Substitutions in a nanobody against a metal-binding protein

The target is a metal-binding protein from Alphaproteobacteria, possibly a single domain of it: MTAPPITLHVCLGCRAAGDDDADRAGSRLHAALADRLAGRSDIRLSGVDCLSVCKRPVTVALAAPDKWTYVAADAADPDEVAAAAALYASSDDGRVPWRDRPPLLKSGLVACIPPQPETRR

The starting nanobody, numbered sequentially along its chain like the target, is: QVQLQESGGGLVQPGGSLRLSCAASGSDLSIYSEGWYRQDPGKGRELVALIYSNGGTKYAGSVKGRFTISRDNAKNTVYLEMSSLKPEDTAVYYCNALIRESRYDYELFWGQGTQVTVSS

Structure prediction before any mutation:
Amino acid sequence: MTAPPITLHVCLGCRAAGDDDADRAGSRLHAALADRLAGRSDIRLSGVDCLSVCKRPVTVALAAPDKWTYVAADAADPDEVAAAAALYASSDDGRVPWRDRPPLLKSGLVACIPPQPETRR
Amino acid sequence: QVQLQESGGGLVQPGGSLRLSCAASGSDLSIYSEGWYRQDPGKGRELVALIYSNGGTKYAGSVKGRFTISRDNAKNTVYLEMSSLKPEDTAVYYCNALIRESRYDYELFWGQGTQVTVSS
Repeated sequence: MTAPPITLHVCLGCRAAGDDDADRAGSRLHAALADRLAGRSDIRLSGVDCLSVCKRPVTVALAAPDKWTYVAADAADPDEVAAAAALYASSDDGRVPWRDRPPLLKSGLVACIPPQPETRR
Repeated sequence: QVQLQESGGGLVQPGGSLRLSCAASGSDLSIYSEGWYRQDPGKGRELVALIYSNGGTKYAGSVKGRFTISRDNAKNTVYLEMSSLKPEDTAVYYCNALIRESRYDYELFWGQGTQVTVSS
């Protein structure tokens, strides 16, 4: 039995300055992450239309059952995002110690949300 | 369950051409994008070409002008037309598709890969 994967959501619709409809920063980041995360069973790569932080492209989120949820913006470097996802996946509850956080999970952090008990869902 | 099957790989001389195909199984698929990636032994996969549902395309700089991605919607099949092939194009080529799996998100599906060998 393996633990369920964590999910890395990437905002597909995020645009950087100068992007057109066919070539968006969010879609580029997702495509680059597809290559970095290929073959990993512990991280599910998800595309979403929008994460509502459009002014700080690209927005990503890390989520899993019984883990803290992280929303981060200004994601540009696919290697940094993949590394952040790997750290998140290896954590017990999603909390990455501050000293180990890449900039994405420090200056890029928009929110961290505690795991919700099932009673609210 | 969505499955992707590549075909059309093989051995070809430098300067030659090949056409790769990627057929998606399933009906009523809502596809955001489809792509071709390639992988040298011991390396990660790298993007070669993308086609979006609106018809937009994107190519890696190393293949721009030599490769063309296209889609036949009636057959749920994406093609990669490769011309002016070089030994450095030798790789296993994978297709993938980003397909809506819920009202909330798209999920990425991969094919099994097809070998392209350009003999020097």

All structures and changes in binding described here are computed predictions rather than measurements.

Mutant 1. The binder receives Y104->F and D105->T, both in CDR3. Y104 only grazes target V48, while D105 forms a salt bridge with target R44 and a hydrogen bond to target S46. With both in place, the binder is predicted to bind about as well as before. F104 and T105 make only light contact around the target's S46–V48 strand. The salt bridge seems dispensable, unless one substitution offsets the other. The starting design remains the incumbent, the best design so far.

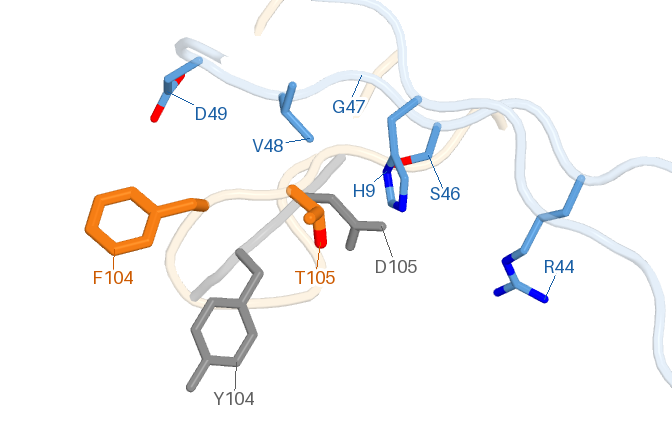
Y104->F and D105->T near target R44, S46 and V48, with old side chains gray, new ones orange and target residues blue. Here and below, any dashes link polar atoms that lie close in one sampled model; the text counts only contacts that most of the models share.

Mutant 2. L108->V shortens a CDR3 side chain that rests against A34 in a target helix. Introduced into the incumbent, it produces a large loss in predicted binding. The model finds no reliable arrangement of the complex, so new contacts cannot be read. Valine is still hydrophobic, but may be too short to reach the small alanine.

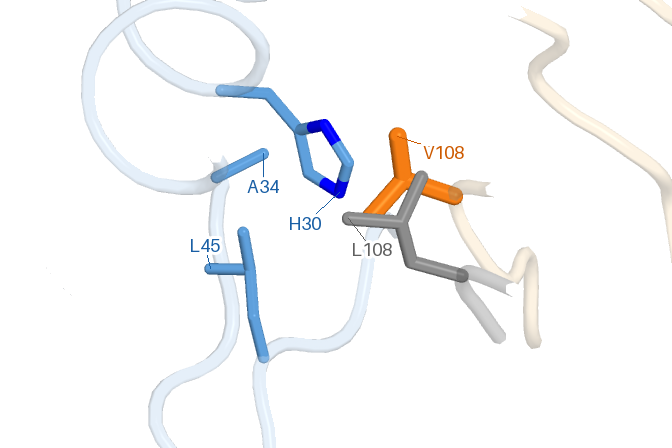
L108->V beside target H30, A34 and L45.

Mutant 3. Y106->F removes a hydroxyl in CDR3. Y106 lies against target L12 and G47, and its backbone hydrogen-bonds to that of G47. The substitution badly hurts modelled binding and leaves the binder's placement uncertain. The contacts do not explain this, since phenylalanine retains both the ring and the backbone groups.

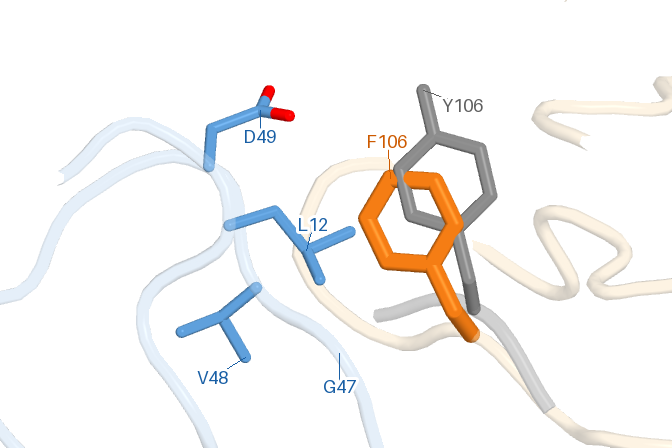
Y106->F near target L12, G47, V48 and D49.

Mutant 4. L98->N puts a polar amide at a CDR3 position where leucine contacts target L12 and H30. The predicted effect is strongly unfavorable, and no dependable complex emerges. Burying an amide is costly unless it finds hydrogen-bond partners, so this patch probably needs a nonpolar side chain.

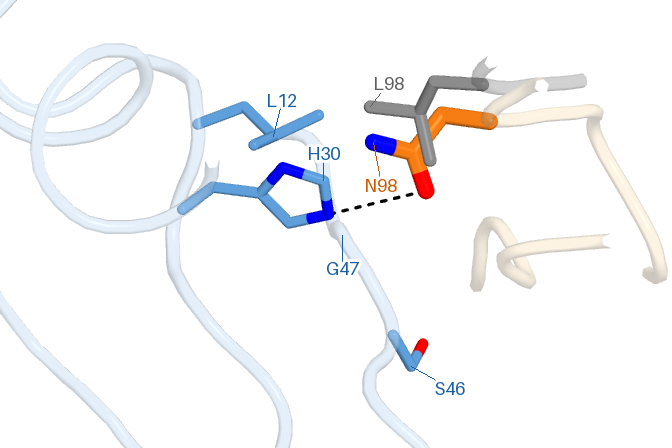
L98->N near target L12 and H30.

Mutant 5. Consider Y32->G in CDR1, where the tyrosine leans on target L12 and hydrogen-bonds to target S27. Relative to the incumbent, predicted affinity is sharply lowered, and the binder has no well-defined position. Glycine can supply neither side-chain contact and may also loosen the loop.

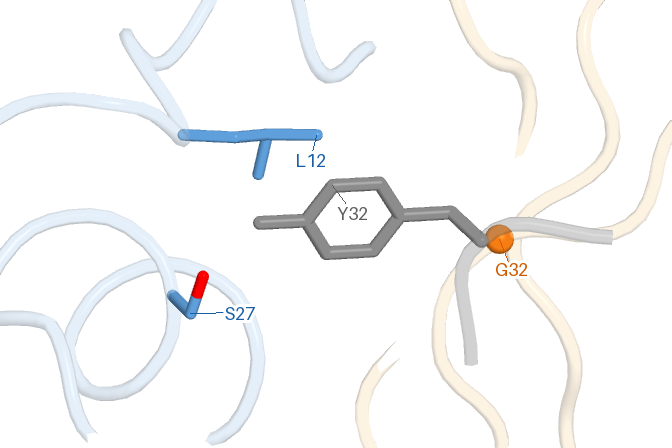
Y32->G near target L12 and S27.

Mutant 6. Y52->D in CDR2 comes with L108->D in CDR3. Y52 sits against target A22 and S27, and L108 against target A34. With these in place, the binder is expected to bind far worse, and the model cannot place it reliably. Both put a negative charge on a largely nonpolar contact, but their effects cannot be separated.

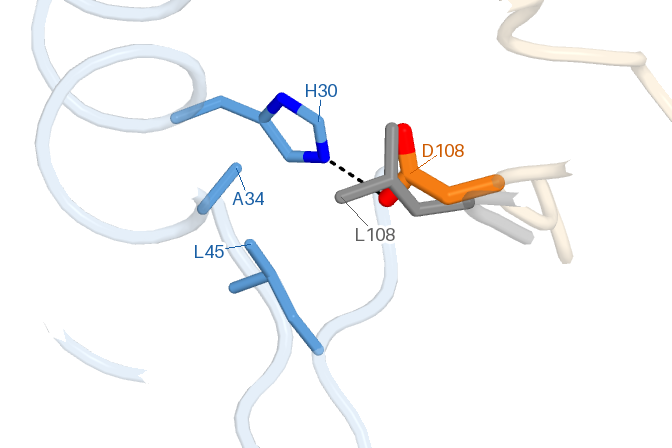
L108->D beside target H30, A34 and L45.

Mutant 7. E107->W replaces a CDR3 glutamate that only brushes target R44. It produces a loss in predicted binding, with no trustworthy structure to inspect. The old contact is too slight to explain this readily; perhaps the bulky indole fits poorly beside the target strand.

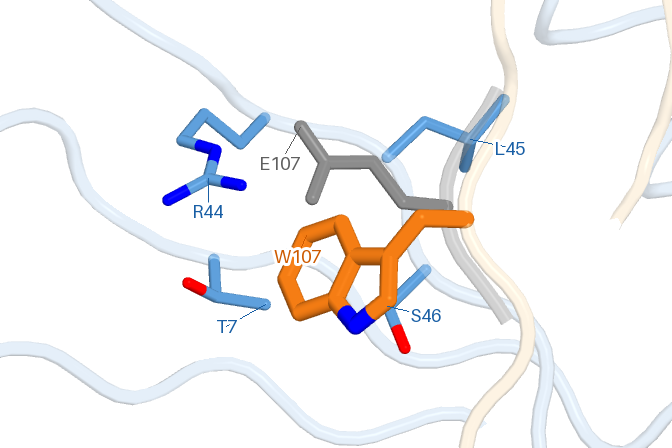
E107->W near target R44, L45 and S46.

Mutant 8. Y106->I substitutes a branched aliphatic side chain for the ring lying on target L12 and G47. It greatly hurts computed binding, and the docking is unresolved. As with phenylalanine, hydrophobicity alone appears insufficient here.

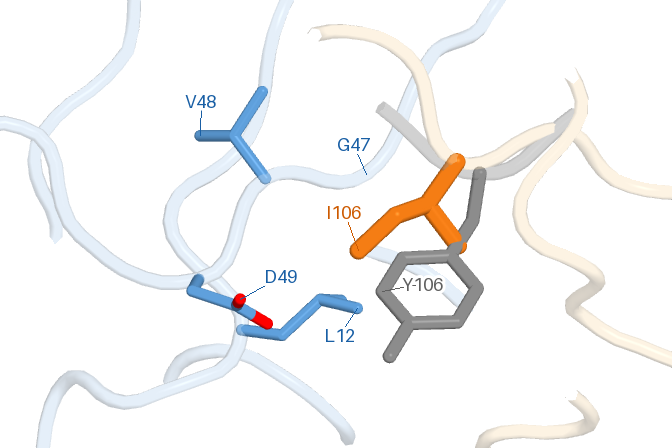
Y106->I near target L12, G47, V48 and D49.

Mutant 9. Y32->F and Y106->Q alter two binder tyrosines that touch target L12. The first removes the hydroxyl available to target S27, and the second the ring beside target G47. The pair is predicted to be highly unfavorable and yields no convincing complex. Because other changes at 106 are damaging by themselves, we cannot tell whether F32 is tolerated.

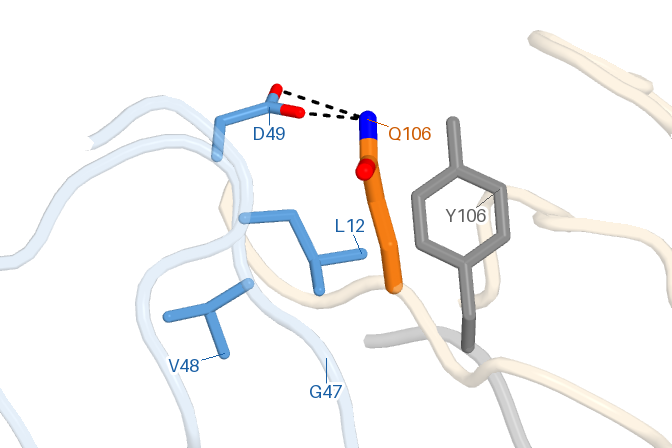
Y106->Q near target L12, G47, V48 and D49.

Mutant 10. Consider Y106->L, which offers target L12 and G47 a differently branched hydrophobe in place of the ring. Modelled affinity is greatly lowered, again without a settled binding mode. Every replacement tried here could in principle keep the backbone hydrogen bond, which suggests that the whole tyrosine, ring and hydroxyl together, matters.

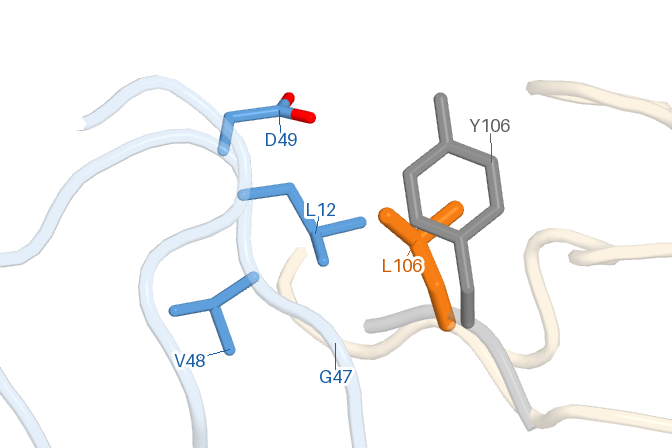
Y106->L near target L12, G47, V48 and D49.

Mutant 11. N54->R lengthens a CDR2 residue that makes only glancing contact with target D21. With it in place, the binder is predicted to bind better, and this mutant becomes the incumbent. R54 also merely grazes D21, so direct contacts do not account for the gain. Longer-range attraction to the acidic loop holding target D21 and D23 is one possibility.

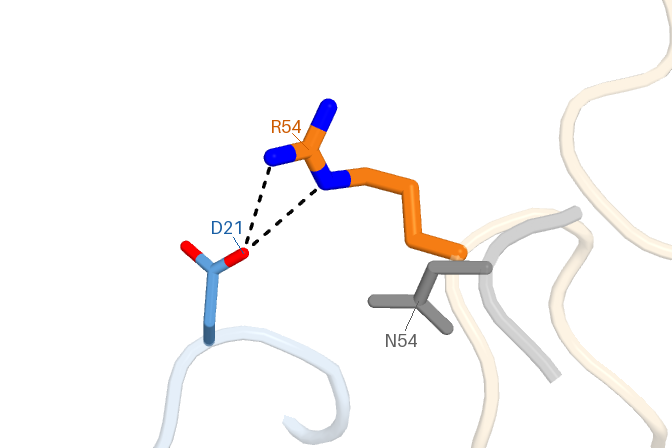
N54->R near target D21.

Mutant 12. E107->Q neutralizes the CDR3 glutamate at the fringe of target R44. Introduced into the incumbent, it produces essentially no net change in predicted binding and is not kept. Q107 lightly touches target R44 and L45. The charge thus seems optional, and tryptophan's cost more likely comes from its bulk.

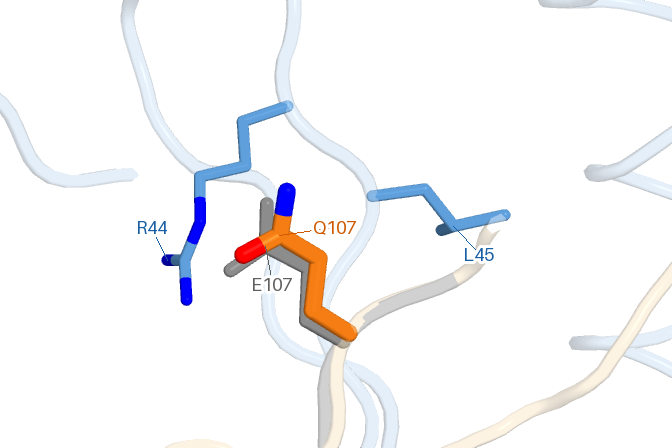
E107->Q near target R44 and L45.

Mutant 13. Y52->F and K58->R both fall in CDR2. Y52 contacts target A22 and S27, whereas K58, paired with target D23 in the starting design, has no consistent partner in the incumbent. Together they help modelled binding, and both are carried forward. F52 keeps the old contacts and adds target D23. R58 forms a salt bridge with D23 and lies against target R28 despite their like charges. The salt bridge may outweigh that repulsion, but this mutant alone cannot assign the credit.

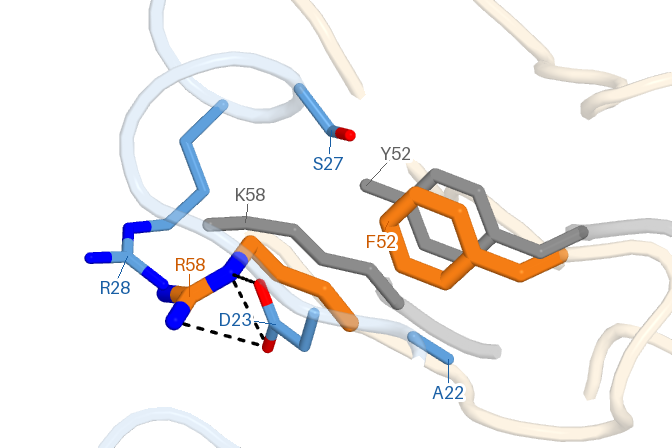
Y52->F and K58->R near target A22, D23, S27 and R28.

Mutant 14. S33->Y enlarges a CDR1 residue that has no regular contact with the target. The predicted effect is favorable, giving a new incumbent. Y33 hydrogen-bonds to target H30 and settles against H30 and A31, plausibly covering helix surface that serine cannot reach. Elsewhere, binder R54 and R58 gain packing with target A22 and D23 respectively, while binder L108 loses a contact with H30.

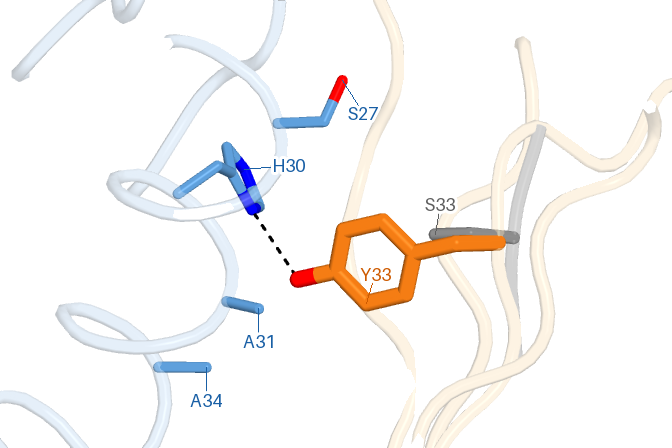
S33->Y near target S27, H30, A31 and A34.

Mutant 15. Consider F52->Y, which restores the hydroxyl to the CDR2 ring touching target A22, D23 and S27. Predicted affinity is raised, and the substitution is kept. Y52 retains all three contacts and adds a hydrogen bond to D23, the likely source of the gain. Binder W110 gains contact with target A38, while R54 and R58 lose their recently added packing. In hindsight, K58->R probably drives the gain in mutant 13, although Y33 is absent there.

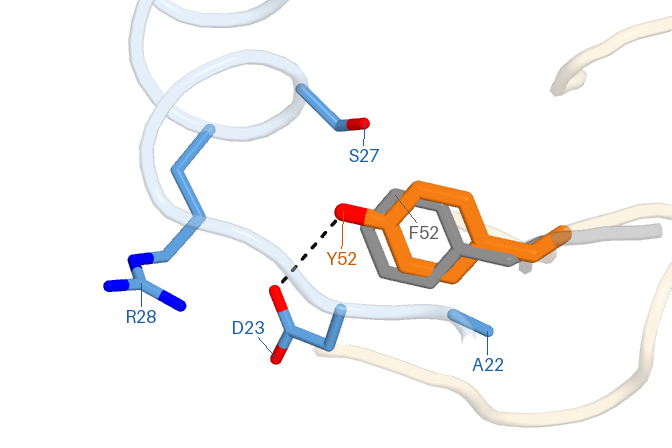
F52->Y near target A22, D23, S27 and R28.

Mutant 16. R58->N replaces the CDR2 arginine that pairs with target D23 and lies against target R28. With it in place, the binder is expected to bind worse, so the incumbent stands. N58 keeps only a hydrogen bond to D23. Relief from the like charge apparently does not repay the lost salt bridge and packing.

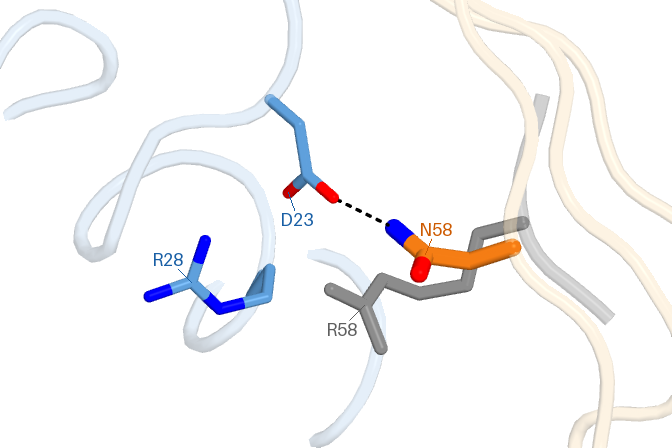
R58->N near target D23 and R28.

The best design is mutant 15, which carries S33->Y, N54->R and K58->R. It is predicted to bind far better than the start, with a confidently modelled interface. Its sequence is: QVQLQESGGGLVQPGGSLRLSCAASGSDLSIYYEGWYRQDPGKGRELVALIYSRGGTRYAGSVKGRFTISRDNAKNTVYLEMSSLKPEDTAVYYCNALIRESRYDYELFWGQGTQVTVSS

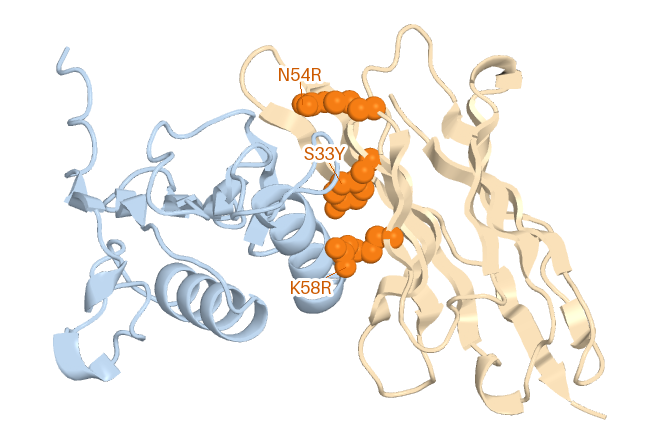
The final complex, with the target pale blue, the binder pale orange and side chains that differ from the start as orange spheres.

The predictions favor a binder that surrounds target L12 with Y32, L98 and Y106, the last also pairing its backbone with target G47. Along the target helix, they favor tyrosine at binder position 33 for H30 and A31, and leucine at 108 for A34. Binder framework residues Y37, R45 and W110 also cover this helix, and binder R100 pairs with target D49, but none of these is tested by substitution.

At the target's acidic loop, the predictions favor tyrosine at 52 and arginine at 58, both engaging D23. They also favor arginine at 54, although it ends up near the like charge of target R24. The acids facing target R44, binder D105 and E107, appear more negotiable. The changes to avoid are replacing Y106, stripping the side chain from Y32, making position 98 polar, shortening L108, putting tryptophan at 107, and placing aspartates at 52 and 108 together.